User: My target is small ribosomal subunit protein uS9. Where is this nanobody modelled to sit on it?

Target: MMDKAIFNGLGRRKTSVARVYIVSGNGKLTINDKIFASAEEYFKDRVRARHAFEPLVVTNNDGKLDVFVRVEGGGLSGQAGAVRLALARALIKMDTSFKPVLKSHGMLSRDPRMVERKKYGLRKARRAPQYSKR

Starting nanobody: QVQLVESGGGLVQAGGSLRLSCAASGFDFRYNVMAWYRQAPGKQRELVAAILFKTLIDYADFVKGRFTISRGNAKNTVYLQMNSLSVEDTAVYYCATSNVTSLRSEPKYWGQGTQVTVSS

Structure prediction before any mutation:
């Protein structure tokens, strides 16, 4: 008697919020209660779709899980980032051994620029302030 | 404050059909596993079907394609369409809900149950 465990994660990017649910399966993708043949059908852009679902690829889970996404707010790029973070967090709940590869690819940060800045903070602290132009 | 109210049970001839409904309130219906369980006299309560969202569904082996679980999010209602009923399906049927950890995780809340009786 098999019971399929469900793992989930929450991710945010700008004003976008996503919750991703994963279960053993064959690559089924559901976003906001609609079945999609590919992430590109929802995200309208191959780069955005690849970005959102890269956590599956780096953990060798592409095609092995059914993925259910609740995502709202912001634009499609923000939503892709939210899904990416949510999916990475769900995968760690499924198997904690995925954490090193996900962390090394910057997939566990809500804002990867903040993680990159924290990682290299001394370099940025040596520059004249130019952030007022950004 | 969670409430689960079953309806649609009754007496039906073998080979017949029934549709059970479960009205849910007091929790976020969209993000919980909803399930039907049944308990025949002298037996332990057993899972019949479970659903999360509209498309993540699991059935007990004895269902063998005869039952269909579905949900109407606008009405906060989960359904069990039961076809090709046999005497072995006679039981009290319970609606239940649980946290999202698996489709078969032990339910946290239960309805009062509705009797289904299948006559030969």
């Amino acid at each position: 008697m098999m019971d399929k465990a469900i793992f989930n994660g929450l991710g945010r990017r700008k004003t976008s919020v996503a919750r991703v649910y994963i279960v053993s399966g064959n690559g089924k993708l559901t976003i906001n209660d609609k079945i999609f043949a590919s992430a590109e059908e929802y995200f309208k852009d191959r780069v955005r779709a690849r970005h959102a679902f890269e956590p599956l690829v780096v953990t060798n889970n592409d095609g092995k899980l059914d993925v259910f996404v609740r995502v709202e707010g912001g634009g499609l790029s923000g939503q892709a980032g939210a899904v990416r973070l949510a999916l990475a967090r769900a995968l760690i709940k499924m198997d904690t051994s995925f954490k090193p590869v996900l962390k090394s690819h910057g997939m566990l940060s809500r804002d990867p620029r903040m993680v990159e800045r924290k990682k290299y903070g001394l370099r940025k602290a040596r520059r004249a302030p130019q952030y007022s132009k950004r | 404050q969670v409430q689960l109210v079953e309806s649609g049970g009754g007496l039906v001839q073998a080979g017949g059909s029934l549709r059970l409904s479960c009205a849910a309130s007091g929790f976020d219906f969209r993000y919980n596993v909803m399930a039907w369980y049944r308990q025949a006299p002298g037996k332990q309560r057993e899972l019949v079907a479970a659903i999360l969202f509209k498309t993540l569904i699991d059935y007990a082996d004895f269902v063998k394609g005869r039952f269909t679980i579905s949900r109407g999010n606008a009405k906060n209602t989960v359904y069990l369409q039961m076809n090709s009923l046999s005497v072995e399906d006679t039981a009290v049927y319970y609606c239940a809900t649980s946290n999202v950890t698996s489709l078969r995780s032990e339910p946290k809340y239960w309805g009062q149950g509705t009797q289904v009786t299948v006559s030969s």

Reply: It covers the target's N-terminal segment, including Ile6, and neighbouring strands bearing Tyr21, Phe68 and Arg70. All structures and binding changes here are computed, not measured. Numbering is sequential along each chain, not by an antibody scheme.

User: What if I change the binder's threonine 55 to valine and serine 105 to methionine?

Reply: The mutant ranks lower. Thr55 in CDR2 grazes target Lys28, Thr30 and Phe68, while Ser105 in CDR3 has no consistent partner. Both lose a hydroxyl, but the mutant cannot be placed reliably, and neither change can be singled out.

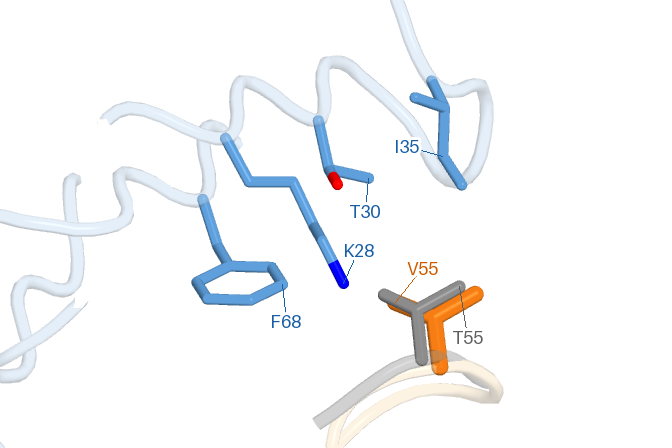
Threonine 55 to valine near target Lys28, Thr30 and Phe68, with the old side chain gray, the new one orange and target residues blue. The close-ups each come from a single predicted structure, whose polar contacts are dashed; a bond that most other predictions lack is treated as absent in the text.

User: And arginine 104 to serine?

Reply: Predicted affinity falls. Arg104 in CDR3 lies against target Met1 and Asp3, with a backbone hydrogen bond to Asp3. Serine's contacts are uncertain, but it probably lacks the reach and positive charge that suit this acidic spot.

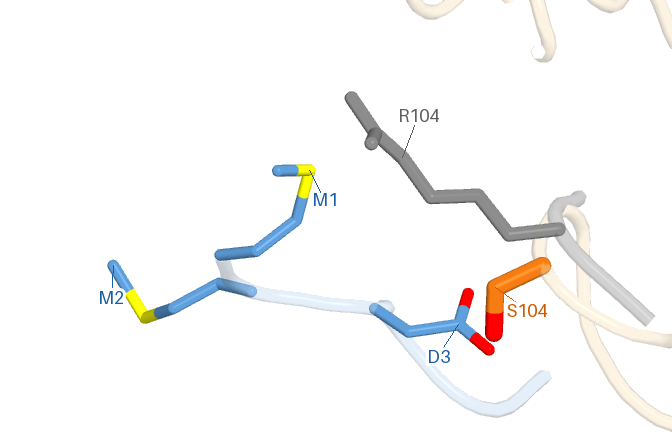
Arginine 104 to serine, laid onto the parent's pose, near target Met1, Met2 and Asp3.

User: How about valine 33 to alanine?

Reply: It is predicted to bind more weakly. Val33 in CDR1 makes no lasting target contact and the mutant's pose is unresolved, so contacts don't explain this.

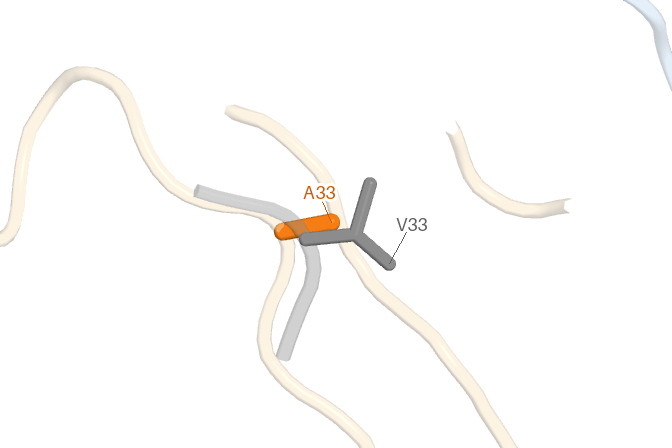
Valine 33 to alanine, with no target residue close enough to draw.

User: Leucine 56 to methionine, with valine 100 to phenylalanine?

Reply: The pair is predicted to destabilize the complex. Binder Leu56 rests on target Ile6 and Phe68, and binder Val100 on Ile6 and Tyr21. Longer or bulkier side chains may crowd this hydrophobic patch, though no dependable pose shows it.

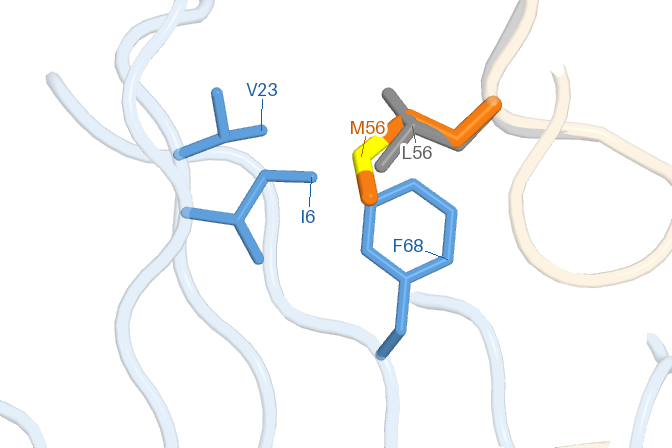
Leucine 56 to methionine near target Ile6, Val23 and Phe68.

User: What about tyrosine 31 to phenylalanine plus serine 105 to glycine?

Reply: This ranks lower. Of the two original residues, only Tyr31 in CDR1 steadily touches the target, at Arg70. The new geometry is unclear; a missing hydroxyl or a looser CDR3 could be responsible.

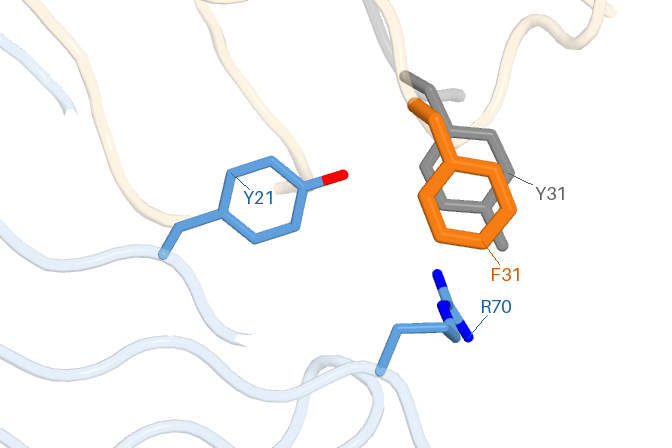
Tyrosine 31 to phenylalanine near target Tyr21 and Arg70.

User: Valine 33 to leucine and threonine 101 to glycine?

Reply: Together they are predicted to weaken binding. Val33 has no regular partner, but binder Thr101 hydrogen-bonds to target Ile6, backbone to backbone. Glycine could keep that bond, yet may make the loop too flexible. Without a trustworthy pose, that remains a guess.

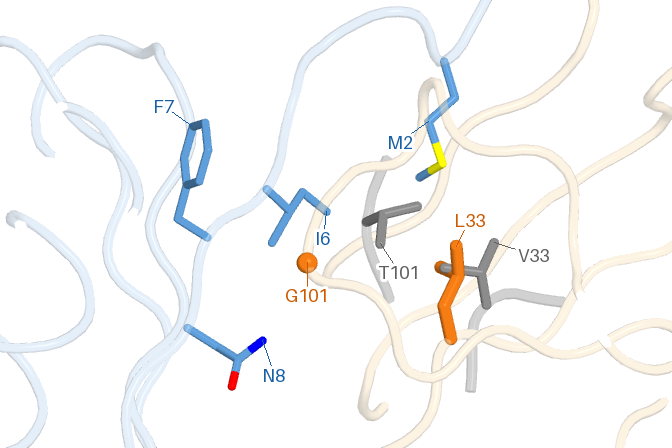
Threonine 101 to glycine and valine 33 to leucine, with target Met2, Ile6, Phe7 and Asn8.

User: What does serine 102 to tyrosine do?

Reply: It lowers predicted affinity. Binder Ser102 hydrogen-bonds to target Asp3. Tyrosine's placement is unsettled, but its hydroxyl sits much farther from the backbone and may overshoot that partner.

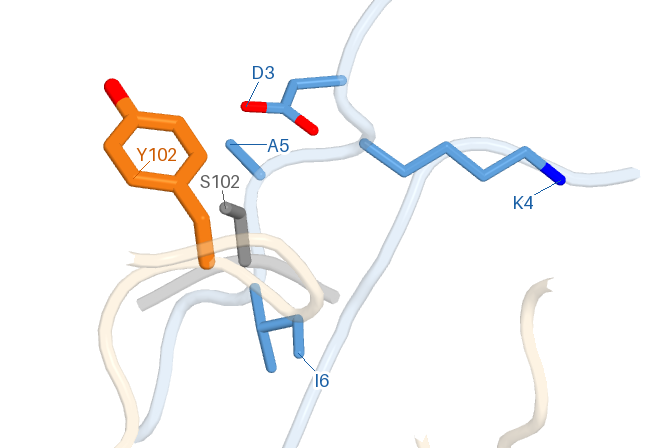
Serine 102 to tyrosine near target Asp3, Lys4, Ala5 and Ile6.

User: And leucine 56 to isoleucine?

Reply: The mutant is predicted to bind more weakly, with no clear docking arrangement. Isoleucine is as large as leucine but branches earlier, so the fit against target Ile6 and Phe68 probably depends on shape.

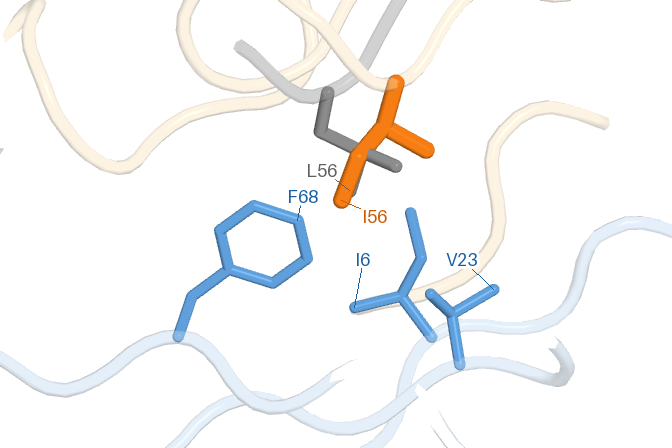
Leucine 56 to isoleucine near target Ile6, Val23 and Phe68.

User: Tyrosine 31 to phenylalanine on its own?

Reply: That ranks lower. Only the hydroxyl is removed, which suggests it matters beside the polar target Arg70, although phenylalanine's own contacts cannot be read reliably.

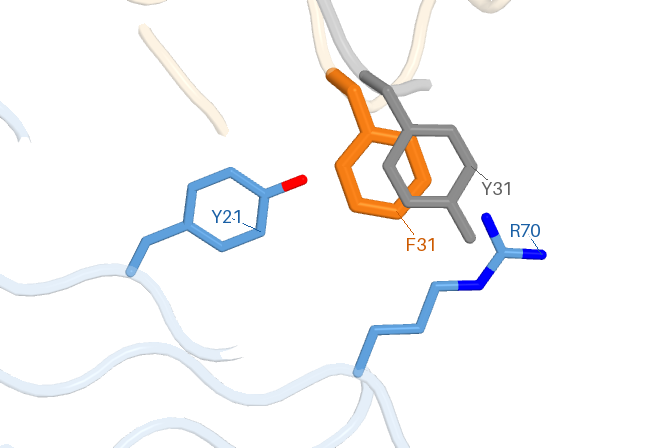
Tyrosine 31 to phenylalanine beside target Tyr21 and Arg70.

User: Tyrosine 31 to leucine?

Reply: Predicted affinity falls, and the binding geometry is doubtful. Leucine has neither the hydroxyl nor a flat ring to lay against target Arg70. Both replacements point to a preference for a polar aromatic side chain.

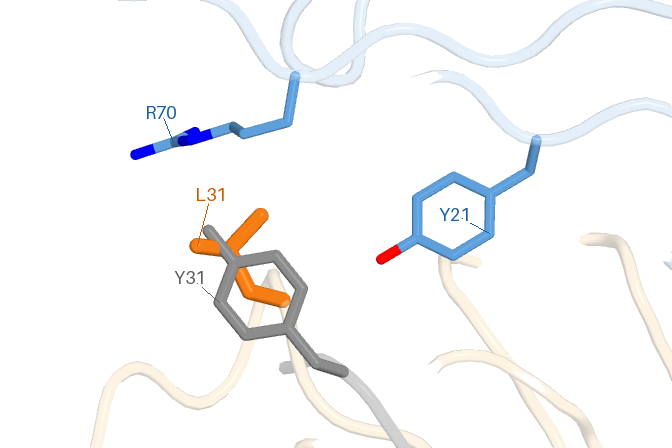
Tyrosine 31 to leucine near target Tyr21 and Arg70.

User: How do arginine 30 to glutamate and arginine 104 to tyrosine fare?

Reply: They are predicted to destabilize the complex. Arg30 in CDR1 only brushes target Arg70, whereas Arg104 engages target Met1 and Asp3. No firm pose emerges. Losing the positive charge near Asp3 would fit the serine result at 104, but this pair doesn't isolate it.

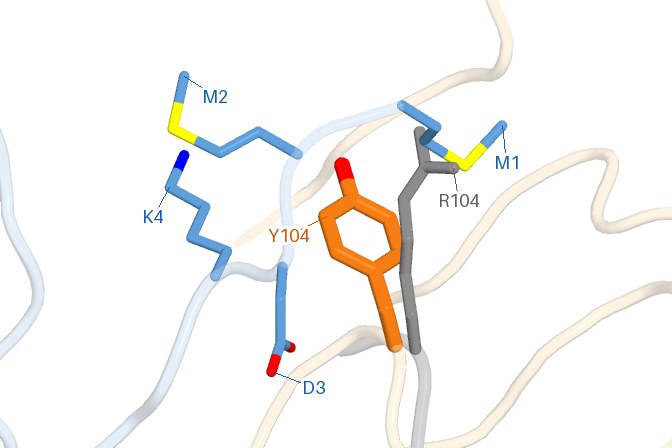
Arginine 104 to tyrosine near target Met1, Met2, Asp3 and Lys4.

User: Leucine 52 to aspartate with leucine 56 to tyrosine?

Reply: This mutant ranks far lower, so the starting nanobody remains the parent sequence. Both CDR2 leucines cover target Ile6, and Leu56 also meets target Phe68. The new contacts are unknown, but burying a charge against a nonpolar surface is costly, and tyrosine may be too large.

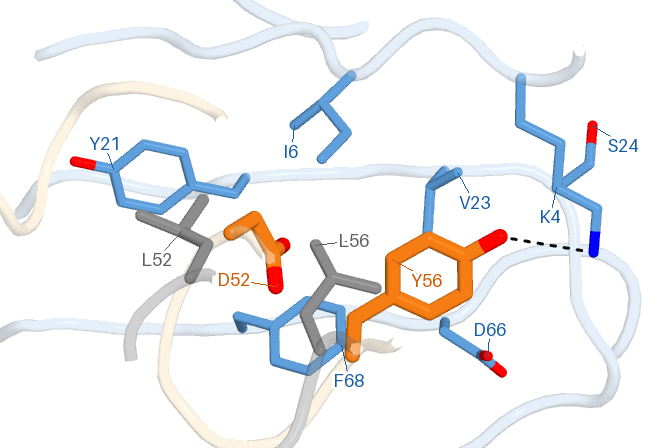
Leucine 52 to aspartate and leucine 56 to tyrosine near target Ile6, Tyr21, Val23 and Phe68.

User: What about phenylalanine 53 to methionine?

Reply: It is predicted to bind more tightly and becomes the parent sequence. Met53 in CDR2 sits against target Tyr21 and Phe68, just as phenylalanine does. The unchanged partners don't explain the gain, though a flexible chain may settle against the two rings more easily.

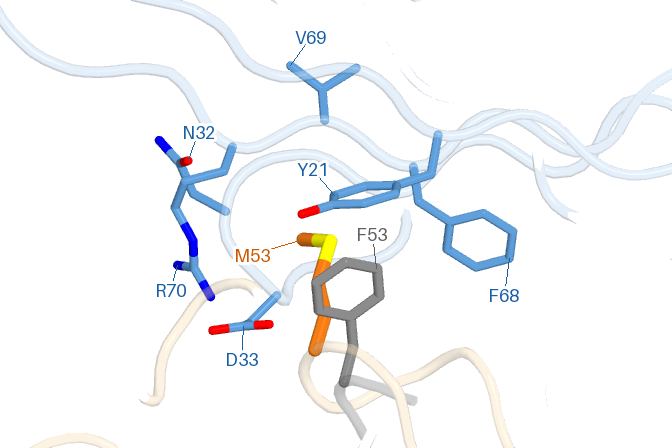
Phenylalanine 53 to methionine near target Tyr21, Phe68 and Arg70.

User: On that parent, arginine 30 to glutamate and aspartate 58 to glycine?

Reply: Predicted affinity rises sharply, and both changes join the parent sequence. With Met53 present, binder Arg30 forms a salt bridge with target Glu72; Glu30 pairs with target Arg70 instead. Asp58 in CDR2 skims target Met1, and Gly58 skims Met1 and Met2.

Elsewhere, binder Tyr31 gains contact with target Tyr21, framework Leu47 with target Met2, and binder Thr55 with target Asp33, while binder Lys54 loses its backbone hydrogen bond to Asp33. The new charge pairing and the room left by glycine may let the nanobody seat more closely. Neither change earns the credit alone, and Glu30 also appears in the lower-ranked mutant carrying Tyr104.

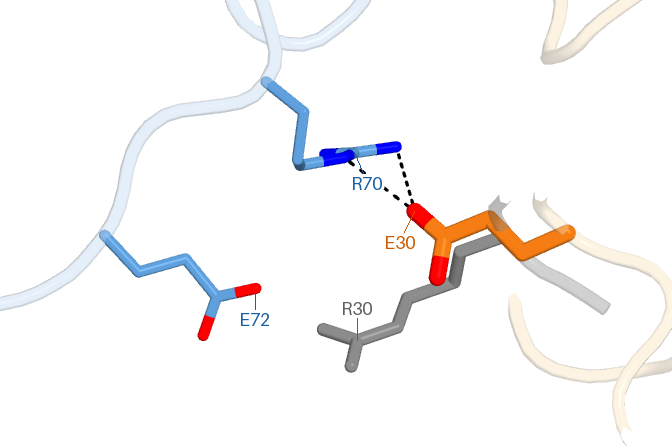
Arginine 30 to glutamate near target Arg70 and Glu72.

User: Glutamate 30 to aspartate, with valine 100 to proline?

Reply: The pair is predicted to strengthen binding, and both carry forward. Asp30 keeps the salt bridge to target Arg70 and adds a backbone hydrogen bond to target Tyr21. Pro100 retains valine's contact with Tyr21 but not with Ile6, and binder Leu103 loses a backbone hydrogen bond with target Met2. The shorter acid may draw CDR1 closer, and proline may stiffen CDR3, but their effects cannot be separated.

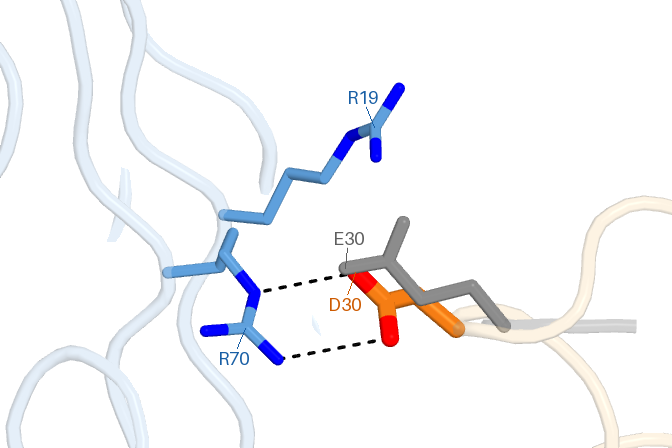
Glutamate 30 to aspartate near target Arg19 and Arg70.

User: And leucine 103 to isoleucine?

Reply: It is predicted to bind far more weakly, so leucine stays. Leu103 in CDR3 nestles among target Met1, Met2 and Ile6, whereas isoleucine reaches only Met2. Binder Asp30 also loses its backbone hydrogen bond to target Tyr21. Branching next to the backbone probably spoils the local fit and may shift the whole nanobody.

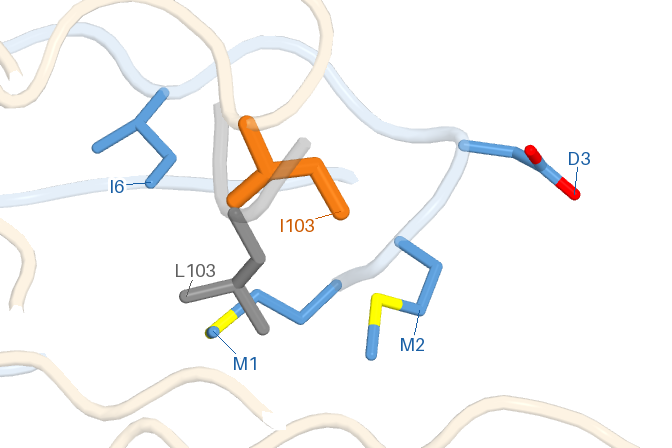
Leucine 103 to isoleucine near target Met1, Met2, Asp3 and Ile6.

User: Which design ranks highest overall?

Reply: The one carrying Asp30, Met53, Gly58 and Pro100. It ranks far higher than the start, and its interface is predicted with confidence.

Its sequence: QVQLVESGGGLVQAGGSLRLSCAASGFDFDYNVMAWYRQAPGKQRELVAAILMKTLIGYADFVKGRFTISRGNAKNTVYLQMNSLSVEDTAVYYCATSNPTSLRSEPKYWGQGTQVTVSS

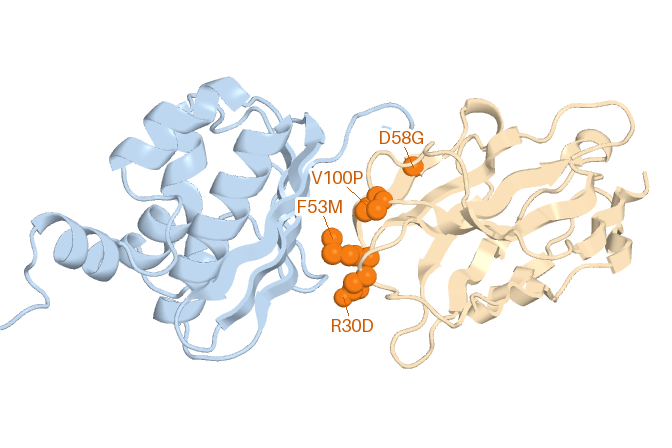
The whole final complex, with the target pale blue, the binder pale orange and side chains that differ from the start as orange spheres.

User: So what does this target want from a binder?

Reply: The predictions favor closely fitted nonpolar side chains over target Ile6, Tyr21 and Phe68: leucines at binder positions 52 and 56, flexible methionine at 53 and compact proline at 100. Along the target's N-terminal segment, they favor Leu103 against the methionines and Ile6, backbone pairing through Thr101, and Arg104, which bonds to the Met2 backbone and forms a salt bridge with Asp3.

At the basic edge, the preferred design sets a short acid at binder position 30 against target Arg70, while binder Tyr31 hydrogen-bonds to target Arg19. Binder Lys54 and Thr55 rest against target Asp33.

The predictions disfavor isoleucine at 56 or 103, losing the hydroxyl at 31, replacing Arg104, shrinking Val33 and putting a bulky ring at 102. On the less direct evidence of paired changes, they also argue against an acid at 52 and large aromatics at 56 or 100.